# A nanobody on the helical face of Pcc1

The surface we are looking at belongs to the transcription factor Pcc1 from Methanotrichaceae. The nanobody covered a mostly helical patch, where alanines and larger nonpolar side chains lay among charged ones, together with a little of the adjoining loops.

The target, possibly one domain of the full protein: MRGSAEIAFEVEDPEAVAAALAPEAEDQIQRSHVRIEAVEGAVLLKVESEDLVSLRAALNTWIRLVDIAIKMVKV

The starting nanobody: EVQLVESGGGLVQTGDSLRLSCAASGSTDGIRLVAWFRQAPGKQRELVARVVGETNIKYADFAKVRFTISRDTAKQTVYLQMSSLRPEDTAVYYCAVLSRFNDYWGQGTQVTVSS

This is the structural model for those sequences.
């Protein structure tokens, strides 16, 4: 069963958060594809996975990384 | 895996300058964000300055005029040049990076500014 998710994180500087994460997200050696996009007022985390186990693993990892990036970017 | 070692802290007087260094080793090619934080006694840790990529630099308001963050990519070292130091700058200063897989933090270096 394939799965996908899209999560929006409201942030003050979406471009900086996305830049801190984005290039490495696409080179994942997992059964998941992860994208980070900056939009007005938010960063979007988009995940597509081959199964629910992989989806959960990718979400856990990348939500944590997004949270860290937000905290390290915000002044 | 990234290891960070801060140096350059110490005891100085109001008005002095000090340069902090953060040497990075290990798998450093995936680092997209480098930062300096500080934590004074009894206070929350706060961002001092950070660089995203090569040129996207921001400073906290207290640091904008007096502090400069820079990188020497050949040495894999990040610097914080601090000038016109004041007693309220007294804190443990931490170097931190965000890589593809994790955040990494140094042990911290103490900066103490006496009047």
């Amino acid at each position: 069963m394939r799965g996908s998710a899209e999560i929006a994180f409201e942030v003050e500087d979406p471009e900086a958060v996305a830049a801190a994460l984005a290039p490495e997200a696409e080179d994942q050696i997992q059964r998941s594809h992860v994208r980070i996009e900056a939009v007005e007022g938010a960063v979007l985390l988009k995940v597509e996975s081959e199964d629910l186990v992989s989806l959960r693993a990718a979400l856990n990892t990348w939500i944590r990384l997004v949270d860290i990036a937000i905290k390290m970017v915000k002044v | 895996e990234v290891q960070l070692v801060e140096s350059g802290g110490g005891l100085v007087q109001t008005g002095d300058s000090l340069r902090l260094s953060c040497a990075a080793s290990g798998s450093t090619d995936g680092i997209r964000l480098v930062a300096w934080f500080r934590q004074a006694p009894g206070k929350q840790r706060e961002l001092v300055a950070r660089v995203v990529g090569e040129t996207n630099i921001k400073y906290a308001d207290f640091a904008k005029v007096r502090f400069t963050i820079s990188r020497d990519t050949a040495k894999q070292t990040v610097y914080l040049q601090m000038s016109s130091l004041r007693p309220e700058d007294t804190a443990v200063y931490y170097c931190a990076v965000l890589s593809r897989f994790n955040d990494y933090w140094g042990q911290g270096t103490q900066v103490t500014v006496s009047s």

Every structure and binding effect here was predicted by computer, and none was measured at the bench. Numbering runs sequentially along each chain and follows no antibody scheme.

In the starting model, the nanobody's CDR1 lay against target A20, P23 and M72, while CDR2 reached D13, A19, A20, V73 and V75. CDR3 met target E24 and the helix from R64 to M72. In each round, a script made replacements in the best design so far.

## CDR3 and the helix bearing R64

Round 1 tried R50Y/L98D. Binder R50 had formed a salt bridge with target D13, and had both rested on V73 and hydrogen-bonded to its backbone. Binder L98 had sat against target I68, A69 and M72. The variant ranked far lower, and no reliable pose emerged. Burying a carboxylate among nonpolar groups is costly, as is losing a salt bridge, so either replacement could have been responsible.

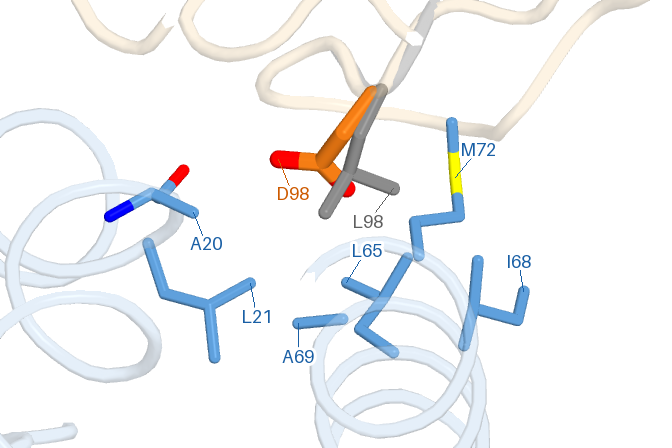
L98D is laid onto the earlier pose, with the old side chain gray, the new one orange, and target residues including I68, A69 and M72 blue. Only one of the repeated predictions is pictured each time, with dashes for its possible hydrogen bonds; some don't hold up in repeat predictions, and the text doesn't count them.

Round 2 brought L98V/F101D. Binder L98 had the same nonpolar partners, and the backbone of F101 had hydrogen-bonded to target R64. The predicted effect was strongly negative, and the nanobody could not be placed with confidence. Valine may have been too short to reach the helix, or aspartate a poor substitute for an aromatic ring.

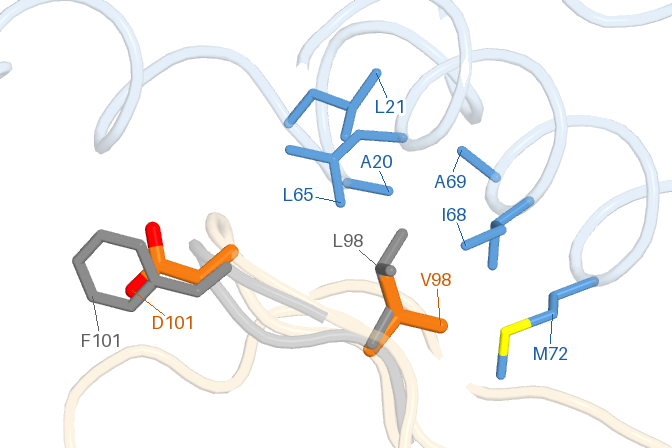
L98V/F101D is overlaid on the earlier pose beside target L65, I68, A69 and M72.

In round 3 came S99A/N102D. Binder S99 had made no lasting contact, while N102 had hydrogen-bonded to target R64. This design ranked better, and both replacements were carried forward. A99 still had no steady partner, but D102 now formed a salt bridge with R64. Aspartate keeps the shape of asparagine and adds a charge that complements arginine, a plausible explanation, although A99 may also have contributed.

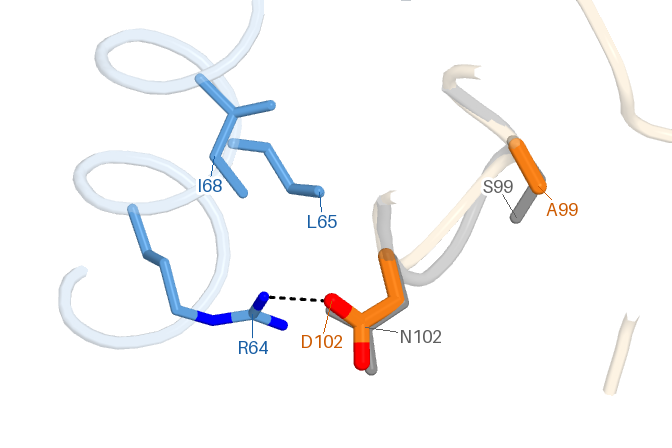
S99A/N102D appears with target R64, L65 and I68.

Round 4 tested N56D/D103E. Binder N56 had only grazed target A16, and D103 had leaned on I68. The ranking stayed about the same, so neither replacement was kept. D56 still grazed A16 and E103 still leaned on I68, which suggested that neither the added charge nor the added length had found a new partner.

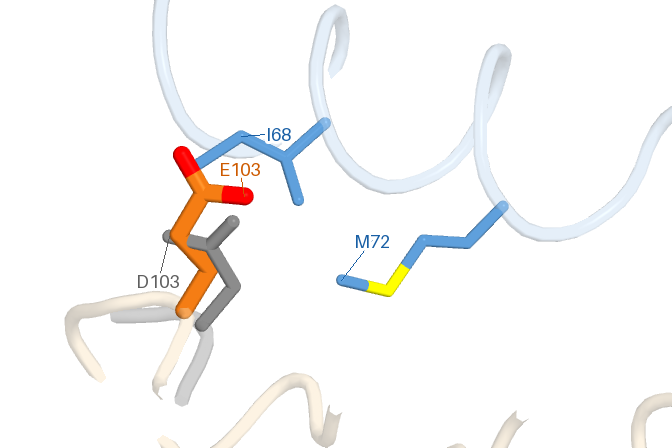
D103E is shown beside target I68 and M72.

## Around target A20 and I68

Round 5 introduced L33E/L98N. Binder L33 had touched target A20 and M72, and L98 had touched I68 and A69. The pair ranked far worse than the best design so far, with no dependable model of the complex. Both replacements put polar groups where leucines had met nonpolar surface, and such groups would probably shed water without gaining hydrogen bonds in return.

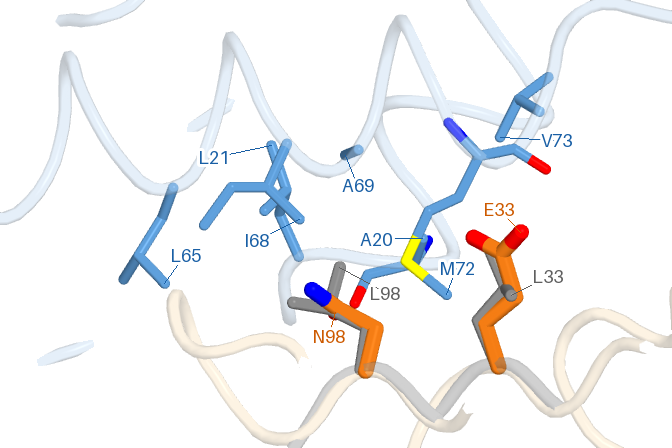
L33E/L98N is superimposed on the earlier pose near target A20, I68, A69 and M72.

Next, round 6 made R32M/K58W. In the best design so far, binder R32 had rested on target A20, and K58 on V75. The predicted effect was large and negative. The binding geometry was left uncertain, so contacts could not explain it. Losing positive charge near target D13 and E24 was one possibility, and the bulk of tryptophan another.

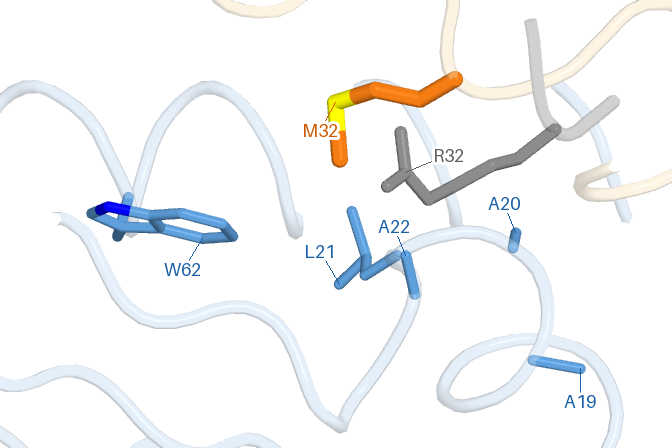
R32M is shown with target A19, A20, L21 and W62.

Round 7 paired the replacements V52Y/R100I. Binder V52 had nestled against target A19 and A20, while R100 had just brushed L65. The design ranked far lower and gave no trustworthy pose. Alanines let a partner come close to a helix, so tyrosine may have lacked room, but its effect could not be separated from the loss of arginine.

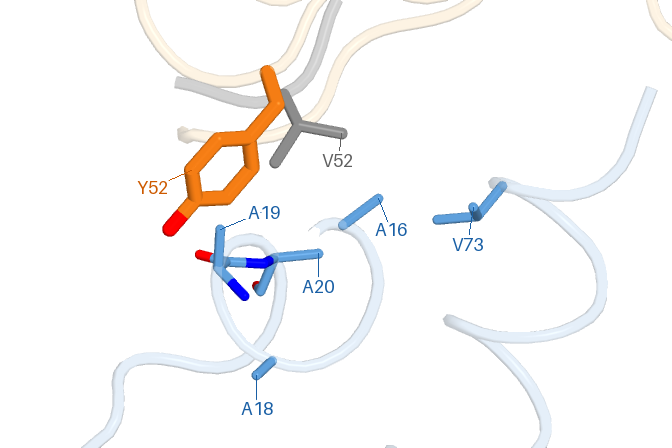
V52Y is laid onto the earlier pose against target A16, A19, A20 and V73.

With round 8 came Y59F/D103G. Binder Y59 had made glancing contact with target V75, and D103 had lain against I68. This variant ranked worse. F59 kept the glancing contact, whereas G103 only skimmed target I68 and M72. Removing that side chain may have cost packing and loosened CDR3, though the missing hydroxyl at position 59 could also have mattered.

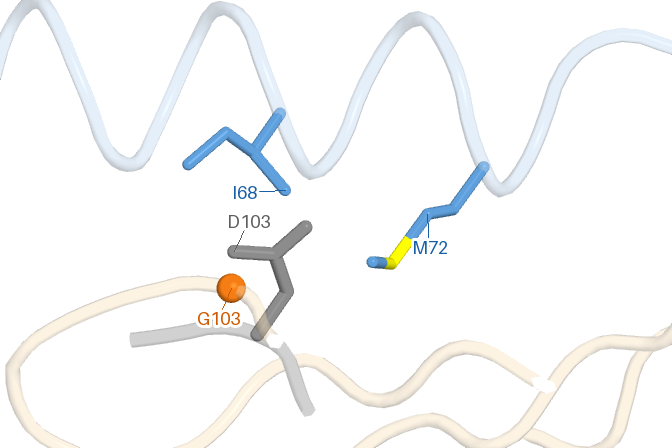
D103G appears next to target I68 and M72.

Round 9 combined L33I/D103E. Binder L33 had contacted target A20 and M72, and D103 had contacted I68. The predicted effect was positive, making this the best design so far, with both replacements retained. I33 kept the leucine's partners and added target A69, while E103 stayed on I68. Elsewhere, binder R32 gained a salt bridge with target E24, binder L98 reached L65, and binder V52 traded A19 for A16. Isoleucine branches closer to the backbone than leucine and may have fitted this surface more snugly. D103E had been part of a neutral pair in round 4, which pointed toward position 33 without isolating it.

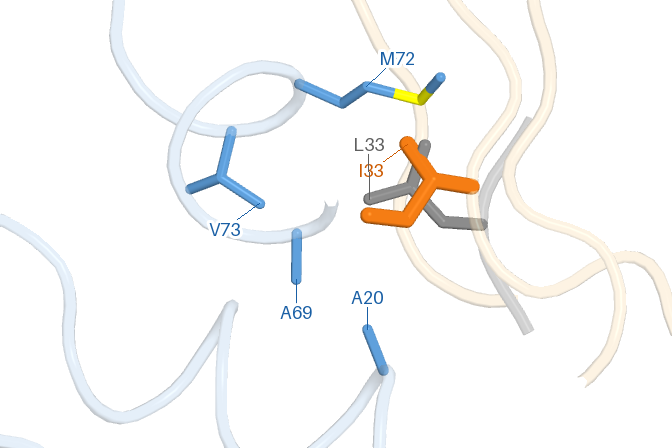
L33I is shown among target A20, A69, M72 and V73.

## The target's C-terminal end and acidic residues

Round 10 tried Y59R/L98R. Binder Y59 had lightly touched target V75, and L98 had covered L65, I68 and A69. The result ranked far worse, and the nanobody shifted on the target. R59 had no persistent contact, while R98 hydrogen-bonded to the backbone of target M72 and K74. Binder R32 and I33 both left A20, picking up M72 and V73 respectively, and I33 also lost A69. Arginine at 98 seemed to have found polar partners at the expense of the original nonpolar fit.

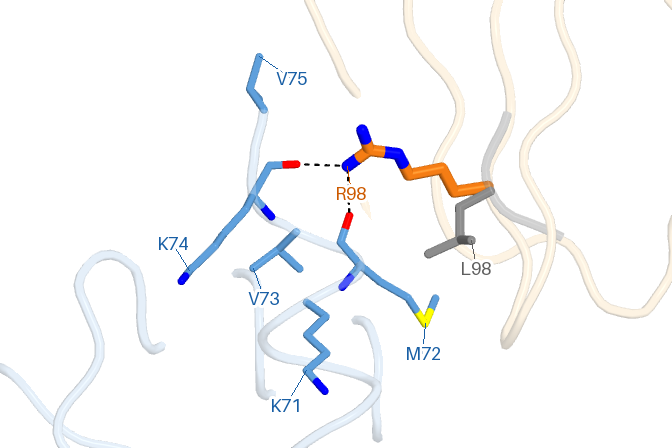
L98R is shown with target K71 through V75, with the old binder laid onto the new pose.

The replacements in round 11 were R32P/K58F. Binder R32 had lain across target A20 and P23 and paired with E24, and K58 had paired with D13 and touched V75. The predicted effect was strongly negative, with no convincing placement of the nanobody. Neither new side chain could form a salt bridge, which probably mattered, and proline may also have distorted CDR1.

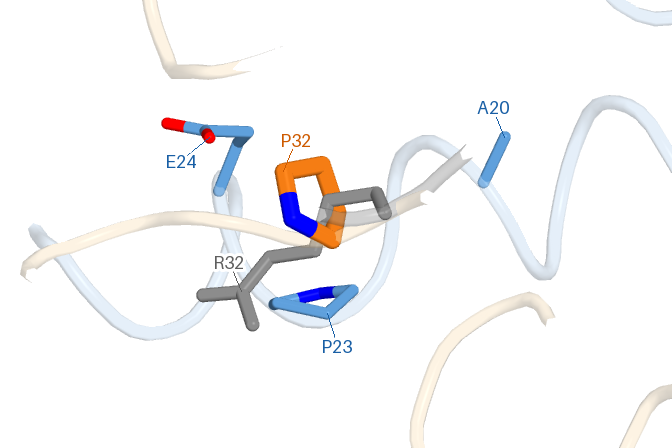
R32P appears beside target A20, P23 and E24.

Round 12 made R32I/V97Y. Binder R32 had those same contacts with target A20, P23 and E24, while V97 had scarcely reached M72. This design ranked lower. In a shifted pose, I32 met target A20 and M72, Y97 had no stable contact, and binder I33 lost A20 and A69. The salt bridge to E24 may have helped to hold the nanobody in register, or the large tyrosine may have disturbed CDR3.

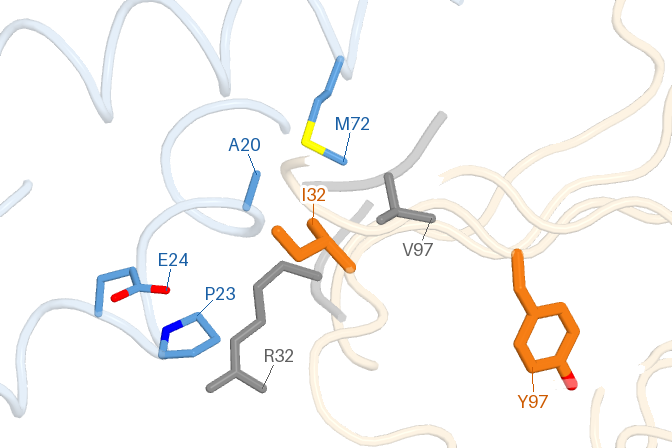
R32I/V97Y is drawn with target A20, P23, E24 and M72.

## The nonpolar surface from W62 to M72

In round 13 the pair was K58H/F101M. Binder K58 had bridged to target D13 and touched V75. By now, binder F101 lay against target E24, T61, W62 and L65, with its backbone hydrogen-bonded to R64. The variant ranked far lower, and its pose was unresolved. Histidine, shorter and mostly uncharged, would be a weaker partner for D13, and flexible methionine may not have filled the place of a flat ring.

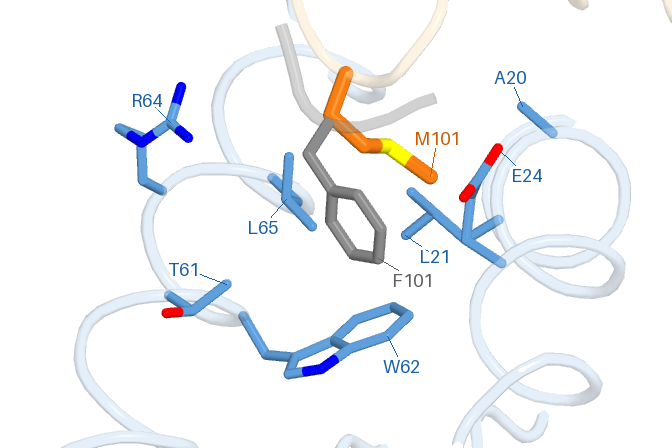
F101M is shown among target E24, T61, W62, R64 and L65.

Round 14 tested R50L/L98Y. Binder R50 had engaged target D13 and V73, and L98 had rested on L65, I68 and A69. A large negative effect was predicted, again without a credible pose. Leucine could supply neither of the arginine's polar interactions, and tyrosine may have been too large at 98. Every pair that altered L98 had ranked far worse, suggesting that shape mattered there as well as nonpolar character, although L98 was never replaced alone.

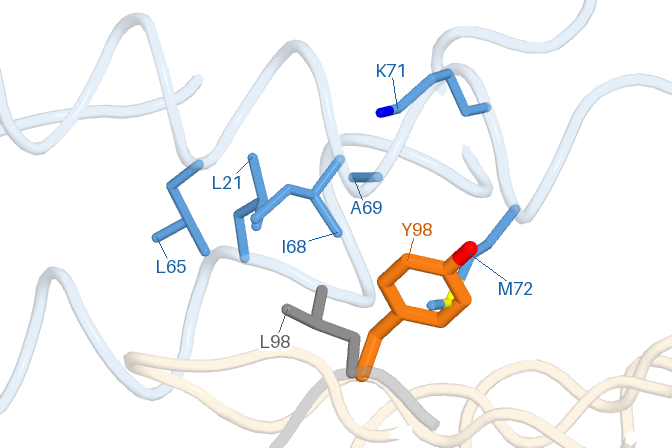
L98Y is overlaid on the earlier pose near target L65, I68, A69 and M72.

Round 15 shortened side chains with I33V/E103D. Binder I33 had touched target A20, A69 and M72, and E103 had touched I68. The design ranked worse. D103 stayed on I68, but V33 lost A69 while keeping A20 and M72. Binder R32 also slipped off target P23, and binder L98 exchanged L65 for M72. Valine shares the branching of isoleucine but is a carbon smaller, so it may have lacked the reach, though a part for position 103 could not be excluded.

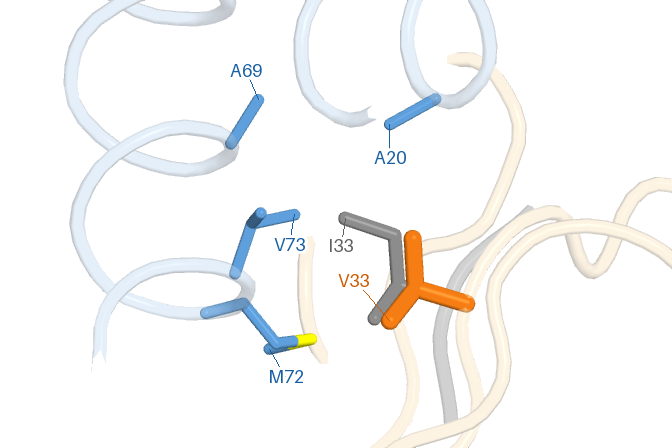
I33V appears with target A20, A69, M72 and V73.

## Where the target's helices meet

Round 16 introduced R100H/F101N. Binder R100 had leaned on target E24, and F101 had contacted E24, T61, W62 and L65, besides its backbone bond to R64. The predicted effect was negative. H100 still met E24, and N101 preserved the backbone bond but none of the ring's packing. Binder V52 also lost target A16, and binder L98 lost L65. The missing ring was the likelier cause, consistent with the rounds that had placed aspartate or methionine there.

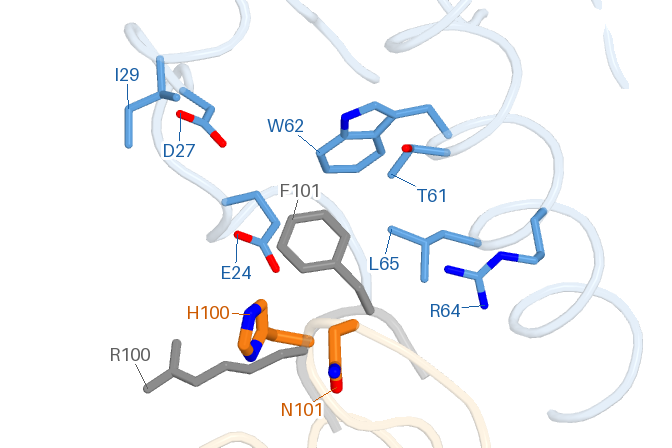
R100H/F101N is shown beside target E24, T61, W62, R64 and L65.

Round 17 brought D29S/I33L. Binder D29 had no consistent partner, while I33 had sat against target A20, A69 and M72. This one ranked lower. S29 likewise had no steady contact, and L33 kept A20 and M72 but touched V73 in place of A69. Binder R32 lost target A20 and its salt bridge with E24, hydrogen-bonding to the backbone of A19 instead. Much of the change seen in round 9 was thus reversed with E103 still present, supporting the inference that isoleucine helped to seat CDR1, though D29S remained a possible contributor.

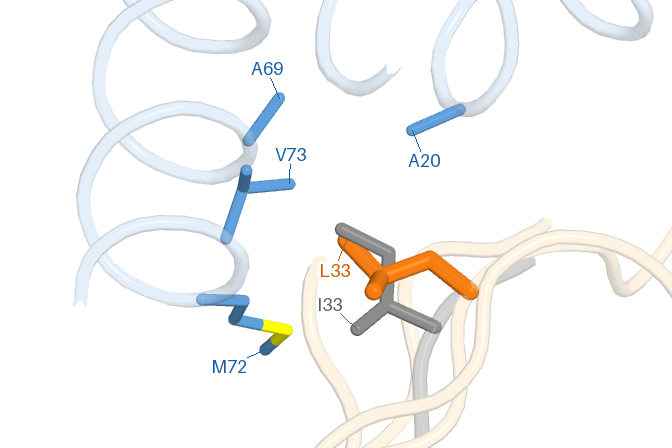
I33L is drawn against target A20, A69, M72 and V73.

## The whole interface

The best design overall came from round 9 and carried L33I/S99A/N102D/D103E. It ranked far higher than the starting nanobody, and its interface was predicted with moderate confidence.

Its sequence was: EVQLVESGGGLVQTGDSLRLSCAASGSTDGIRIVAWFRQAPGKQRELVARVVGETNIKYADFAKVRFTISRDTAKQTVYLQMSSLRPEDTAVYYCAVLARFDEYWGQGTQVTVSS

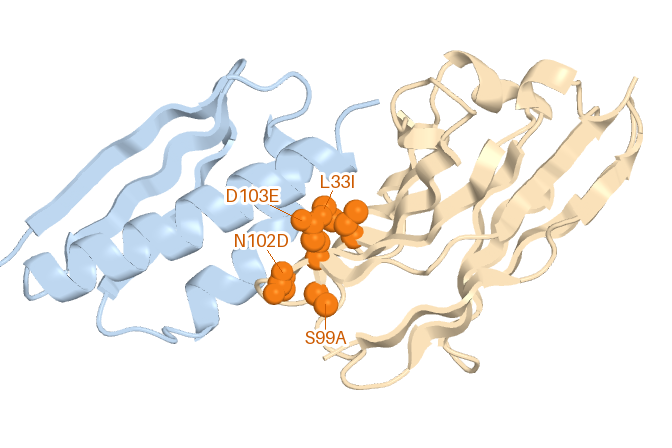
The whole final complex is shown with the target pale blue, the binder pale orange, and side chains that differ from the start as orange spheres.

So what did this target want from a binder? Because replacements came in pairs, the preference at any single position is an inference. At the center, the predictions favored aliphatic side chains of closely matched shape: isoleucine at binder position 33 against target A20, A69 and M72, leucine at 98 against L65, I68 and A69, and a compact valine at 52 against A16 and A20. They also favored an aromatic ring at 101, beside target T61, W62 and L65. Framework residues F37 and L47 covered target M72 and V75 but were never varied.

Around that center, the predictions favored complementary charges, with binder R32 facing target E24, binder R50 and K58 facing D13, and binder D102 facing R64. At 103 they favored a side chain long enough to rest on target I68. They went against pairs that put polar or charged groups on the nonpolar center, changed the size of its closely fitted side chains, or removed the surrounding salt bridges.